The binder covers a patch of strands, loops and a little helix on an iron-binding CDGSH-type zinc finger protein from Neognathae birds. It is an antibody Fv, numbered sequentially along each chain. All structures and binding changes here are computed, not measured.

Target: MRMLSPAALVTLVRAAAGGGVRRCRAPPAGPRIPAVRRSSGAPQPVVAAKEPFPVELKAGKTYAWCSCGHSKRQPFCDGAHKKAAPGLSPLRFTPAEDALVWLCGCKRTRTPPYCDGTHKEEAVQGAPLPPRP

Starting design, the first baseline: VH: DVQLQESGPSLVKPSQTLSLTCSVTGDSRTSGYWSWIRKFPGNRLEYMGYVYSNIYTNYNPSLKSRISITRDTSKNQYYLDLNSVTTEDTATYYCANSLYVYWGQGTLVTVSA VL: DIVLTQSPATLSVTPGNSVSLSCRASQSVYSYLHWYQQKSHESPRLLIKAASERLSGIPSRFSGSGSGTDFTLSINSVETEDFGMYFCQQYASLPPTFGGGTKLEIK

The two are predicted to dock like this:
Amino acid sequence: MRMLSPAALVTLVRAAAGGGVRRCRAPPAGPRIPAVRRSSGAPQPVVAAKEPFPVELKAGKTYAWCSCGHSKRQPFCDGAHKKAAPGLSPLRFTPAEDALVWLCGCKRTRTPPYCDGTHKEEAVQGAPLPPRP
Amino acid sequence: DVQLQESGPSLVKPSQTLSLTCSVTGDSRTSGYWSWIRKFPGNRLEYMGYVYSNIYTNYNPSLKSRISITRDTSKNQYYLDLNSVTTEDTATYYCANSLYVYWGQGTLVTVSA
Amino acid sequence: DIVLTQSPATLSVTPGNSVSLSCRASQSVYSYLHWYQQKSHESPRLLIKAASERLSGIPSRFSGSGSGTDFTLSINSVETEDFGMYFCQQYASLPPTFGGGTKLEIK
């Protein structure tokens, strides 16, 4: 599927420096954190699924989309990011209207939390999936 | 209840743009997103796409960017534009809500020289 | 795209008898599958959502079952108004796709 989503959605972007990313700037010193995870930026999200998740959204309900890929309750946050992906946080959104949407499972979408078709790329299709809960 | 009605031309020439309107009345909570589906001769159904609000669209890749679905919230109308039609686009066109509970009555569009 | 194969293509039945219609997906669609009825010159009518959830107003003689790749629509004691086309539709993968349909006709 190819999804065409507006870029106006609220995003939690962990990309390199530049607008919208949280804590992308690294300190100059070596690792201040004892974990094997590097460094200066947020960890790269893992691919949680190679297909988007269809979800019936309810108007007025706040959802927390898993941005890190580690949640056992995909596509939604279960707190796993706090340990597995510090520096990433869920994207919270409250739809104004009931909707059937496809939420990103690969965590590589350029229009979070909505699927934009990025999951069809070779890098996503070849990625290992986490064990199912 | 939500009611849907398709309108537009029943005959379109090849290479032209097919333009249809879906007029929606009733419960405003479901008016935020609507889809277009078509049924070809021989009973094959095809999802075409949908629009949610003005911020999220989803289109079938088979339509190769020929498709545009837009919404006019002031008129509670949804529009389908399909560019560069061929005789293979002859079908009955339906609008439906994205939960697929409400469908329009369908409109037959014939593409013919 | 996920291909949905419906079988049989045509099913002839005497009213009062029970039938089962099959839908098989080319890959797992989990439970993200809808069943529709479409009578001649009418719009599709959603019968079963999410593989097994009968919509309000749909007679209890209709039921859906299955998950993954194999799905069944069952109609107990077919009535004359049930004749027509039946389609399955997956929405697990984009684009959503429909099966080719099963025609239910009077024997």

## Variant 1

Heavy-chain arginine 29 to lysine and asparagine 54 to threonine: the arginine grazes target Glu97, and the asparagine has no steady partner. Would this variant be preferred over the baseline?

Prediction: No, they rank about equally, so the baseline stays. Neither new residue holds the target, which probably explains the tie.

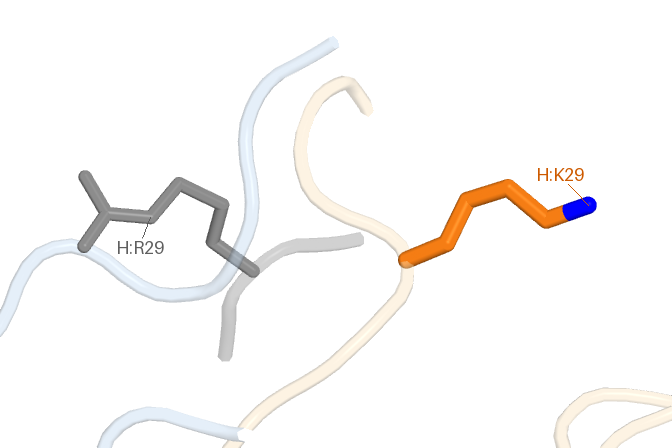
Heavy-chain arginine 29 to lysine, old side chain gray and new orange, with no target residue (blue elsewhere) near enough to draw. Throughout, dashed lines are the polar contacts of just the one model drawn; the discussion ignores those that don't recur across predictions.

## Variant 2

Heavy-chain tyrosine 50 to aspartate and tyrosine 56 to phenylalanine alter rings resting on target Trp102 and Tyr114, respectively. Is binding tighter or looser?

Prediction: Neither, and the baseline stays. The phenylalanine adds target Thr111, but the aspartate hardly reaches Trp102, so gain and loss may cancel.

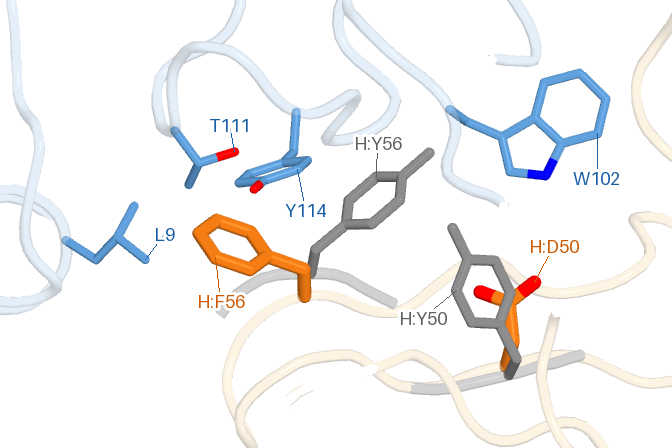
Heavy-chain tyrosine 50 to aspartate and tyrosine 56 to phenylalanine, near target Trp102, Thr111 and Tyr114.

## Variant 3

Heavy-chain tyrosine 33 to aspartate replaces a ring lying against target Ala99. Does this improve or worsen binding?

Prediction: It improves it, making this the baseline. The aspartate keeps Ala99 and hydrogen-bonds to the target's Leu100 backbone, while heavy-chain Gly32 gains a backbone bond with target Asp98. A short polar side chain seems to let the loop settle against this strand.

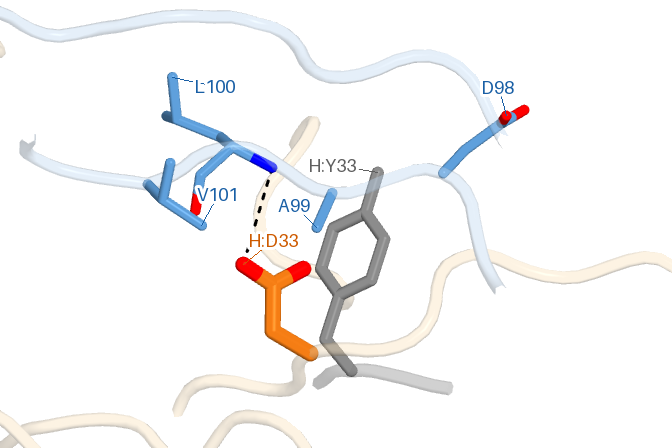
Heavy-chain tyrosine 33 to aspartate, beside target Asp98 through Val101.

## Variant 4

Heavy-chain aspartate 33 to lysine, tyrosine 52 to aspartate and asparagine 58 to aspartate accompany light-chain tyrosine 30 to arginine. Aspartate 33 holds target Ala99 and Leu100, and tyrosine 52 covers Ala99, Val101 and Tyr114; the others contact little. What happens to affinity?

Prediction: It falls. The Leu100 bond disappears, and heavy-chain Asp52 sits near the like-charged target Glu97. Either could contribute.

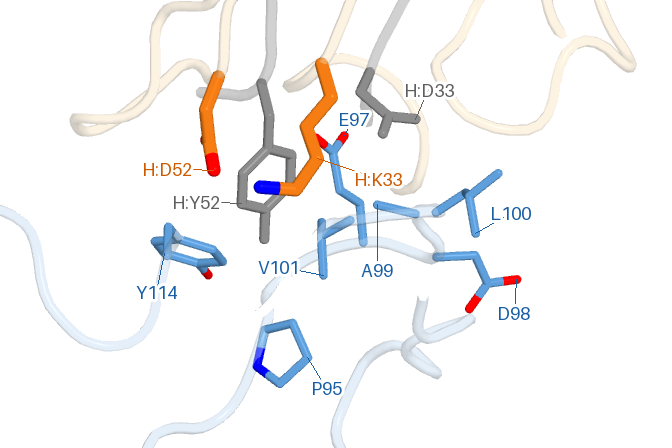
Heavy-chain aspartate 33 to lysine and tyrosine 52 to aspartate, near target Glu97, Leu100 and Tyr114.

## Variant 5

Heavy-chain leucine 99 to asparagine alters a residue nestled against target Glu56 and Leu100. Would this variant be preferred?

Prediction: No, the baseline binds better. Asparagine only brushes Glu56, suggesting that this spot needs nonpolar bulk.

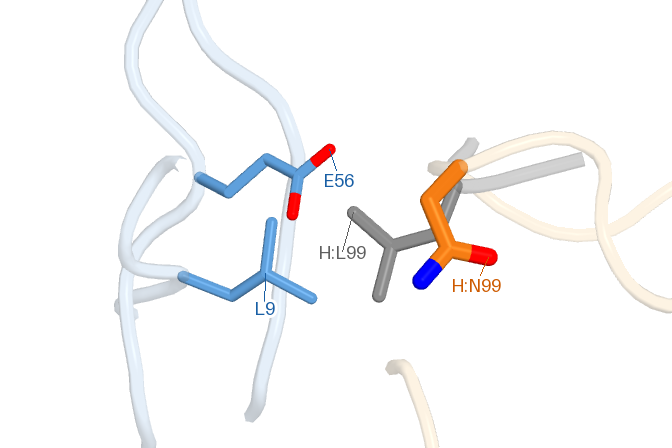
Heavy-chain leucine 99 to asparagine, near target Glu56.

## Variant 6

Heavy-chain tyrosine 56 to phenylalanine accompanies light-chain serine 93 to aspartate. The tyrosine touches target Tyr114 and bonds to the Cys115 backbone; the serine bonds to target Glu51. Is binding tighter or looser?

Prediction: Tighter, and both changes join the baseline. The phenylalanine lies across Thr111 and Tyr114, while the aspartate hydrogen-bonds to target His119. Either could supply the gain.

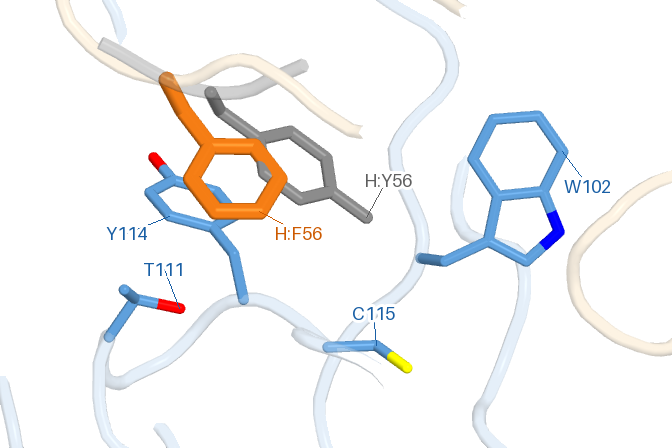
Heavy-chain tyrosine 56 to phenylalanine, near target Thr111, Tyr114 and Cys115.

## Variant 7

Light-chain leucine 94 to tryptophan enlarges a residue that touches target Trp102 and Cys115 and bonds through its backbone to Lys120. Does this improve or worsen binding?

Prediction: It looks neutral, so leucine stays. Tryptophan keeps Trp102 and the backbone bond but loses Cys115. Despite new contacts elsewhere, extra bulk apparently adds little.

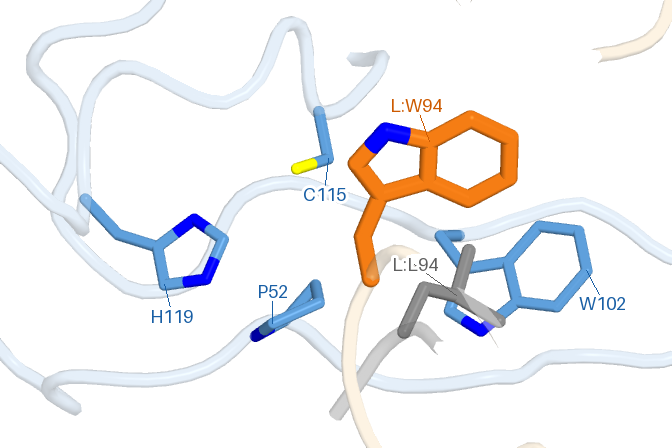
Light-chain leucine 94 to tryptophan, near target Pro52, Trp102 and Cys115.

## Variant 8

Heavy-chain tyrosine 52 to leucine, phenylalanine 56 to tyrosine and tyrosine 100 to phenylalanine accompany light-chain aspartate 93 to asparagine. The first two cover the target around Tyr114; the others bond to target Asp98 and His119, respectively. What happens to affinity?

Prediction: It drops. The leucine makes only glancing contact, the Asp98 bond goes with the hydroxyl, and heavy-chain Asp33 loses target Leu100. No single cause is isolated.

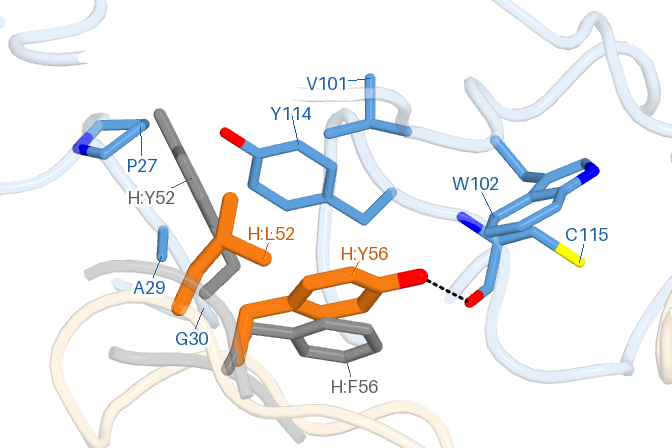
Heavy-chain tyrosine 52 to leucine and phenylalanine 56 to tyrosine, near target Val101 and Tyr114.

## Variant 9

Heavy-chain arginine 29 to threonine, tyrosine 52 to leucine and isoleucine 55 to glycine accompany light-chain tyrosine 30 to lysine. Tyrosine 52 covers target Ala99, Val101 and Tyr114, and tyrosine 30 bonds to Glu51; the others contact little. Would this variant be preferred?

Prediction: Yes, it binds better, and all four changes carry forward. The lysine forms a salt bridge with Glu51, the leucine now fits against Val101 and Tyr114, and heavy-chain Asn54 bonds to Tyr114. Charge pairing and a more flexible loop may both help.

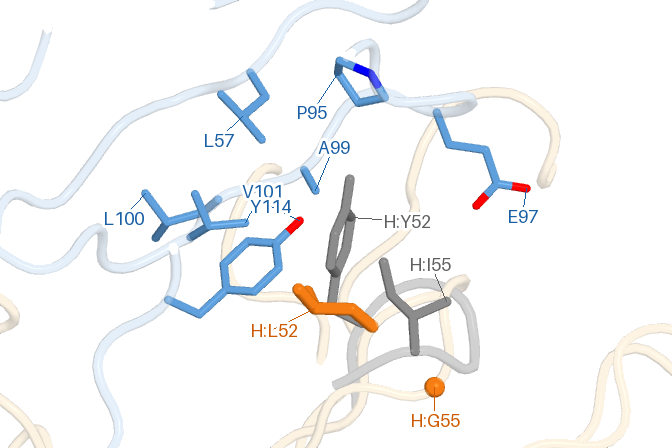
Heavy-chain tyrosine 52 to leucine and isoleucine 55 to glycine, near target Val101 and Tyr114.

## Variant 10

Heavy-chain tyrosine 100 to alanine accompanies light-chain tyrosine 32 to serine, aspartate 93 to asparagine and leucine 94 to asparagine. Their main target partners are Asp98, Pro54, His119 and Trp102, respectively. Is binding tighter or looser?

Prediction: Much looser. No reliable complex emerges, so new contacts are unknown. Removing two rings and a leucine plausibly strips away too much packing.

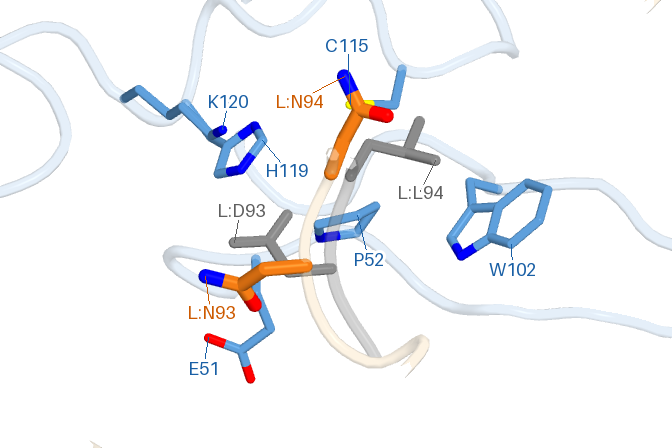
Light-chain aspartate 93 to asparagine and leucine 94 to asparagine, near target Trp102 and His119.

## Variant 11

Heavy-chain serine 31 to valine, leucine 52 to isoleucine and phenylalanine 56 to glutamate accompany light-chain tyrosine 91 to lysine. The serine skims target Glu97 and Asp98, the next two flank Tyr114, and the tyrosine meets Pro54 and Trp102. Does this improve or worsen binding?

Prediction: It worsens it greatly, leaving the binder's placement uncertain. Putting charges where two rings packed is a plausible cause.

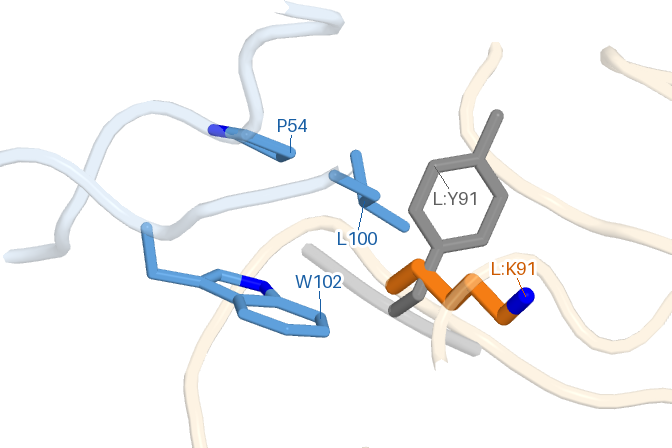
Light-chain tyrosine 91 to lysine, near target Pro54, Leu100 and Trp102.

## Variant 12

Heavy-chain serine 31 to alanine and phenylalanine 56 to leucine alter a faint contact with target Glu97 and Asp98 and a firm one with Thr111 and Tyr114. What happens to affinity?

Prediction: It decreases. Leucine keeps both partners, but heavy-chain Gly32 and Asp33 lose their bonds to the target backbone. That may explain the decline, though either change could be responsible.

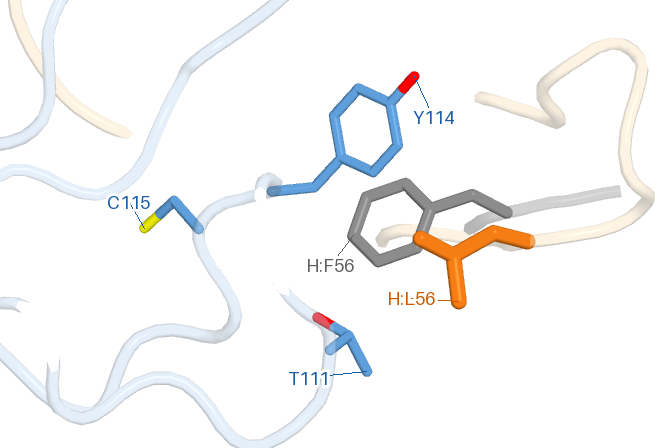
Heavy-chain phenylalanine 56 to leucine, near target Thr111 and Tyr114.

## Variant 13

The changes, all heavy-chain, are aspartate 33 to tyrosine, leucine 52 to phenylalanine, phenylalanine 56 to tyrosine and asparagine 58 to aspartate. The outer two bond to the target backbone at Leu100 and Cys115; the middle two flank Tyr114. Would this variant be preferred?

Prediction: No, the baseline binds far better. Both bonds and the Tyr114 packing vanish. The larger side chains may force the loops out of position.

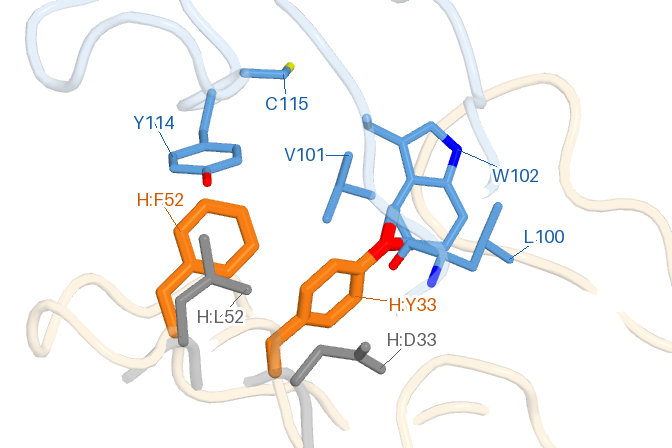
Heavy-chain aspartate 33 to tyrosine and leucine 52 to phenylalanine, near target Leu100, Val101 and Tyr114.

## Variant 14

Heavy-chain glycine 32 to serine and phenylalanine 56 to tyrosine alter residues that respectively bond to the target's Asp98 backbone and rest on Thr111 and Tyr114. Is binding tighter or looser?

Prediction: Looser. Both new residues add hydrogen bonds, but the Thr111 contact goes and heavy-chain Asp33 stops packing against target Ala99 and Leu100. Close fit may matter more than added bonds.

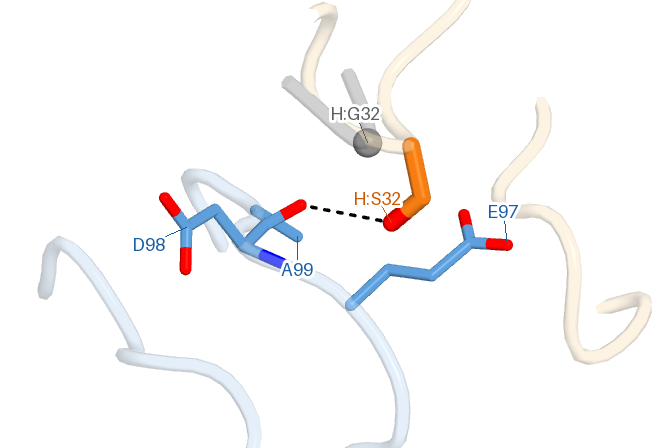
Heavy-chain glycine 32 to serine, beside target Glu97, Asp98 and Ala99.

## What the target wants

Variant 9 is the best overall, with predicted binding far better than the start's and a confidently modelled interface.

Its sequence: VH: DVQLQESGPSLVKPSQTLSLTCSVTGDSTTSGDWSWIRKFPGNRLEYMGYVLSNGFTNYNPSLKSRISITRDTSKNQYYLDLNSVTTEDTATYYCANSLYVYWGQGTLVTVSA VL: DIVLTQSPATLSVTPGNSVSLSCRASQSVKSYLHWYQQKSHESPRLLIKAASERLSGIPSRFSGSGSGTDFTLSINSVETEDFGMYFCQQYADLPPTFGGGTKLEIK

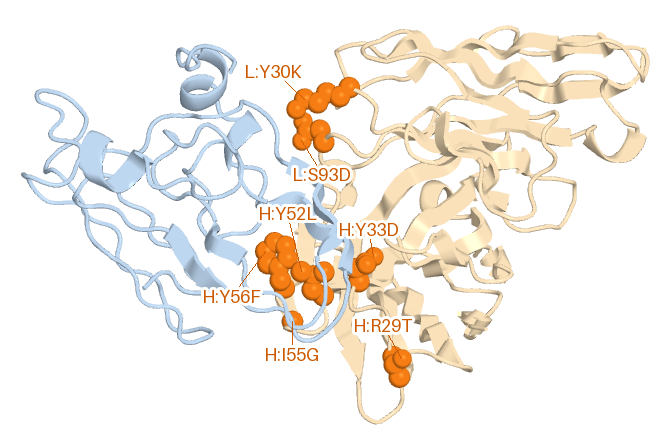
The final complex, target pale blue and binder pale orange, with changed side chains as orange spheres.

The predictions favor heavy-chain Gly32 and Asp33 bonding to the target backbone at Asp98 and Leu100, with nonpolar heavy-chain Leu99 packed alongside. Around target Tyr114 they favor heavy-chain Leu52 and Phe56, though neither is tested alone.

The favored design also keeps heavy-chain Tyr50 and light-chain Leu94 on target Trp102, and light-chain Tyr32 and Tyr91 on target Pro54. Light-chain Lys30 and Lys49 offer positive charge to target Glu51 and Glu56, while light-chain Asp93 bonds to target His119.

The predictions argue against a polar residue at heavy-chain 99 and bulk at heavy-chain 33. Less certainly, since these changes come in groups, they discourage an acid near target Glu97 and replacing several packing rings with small or charged side chains.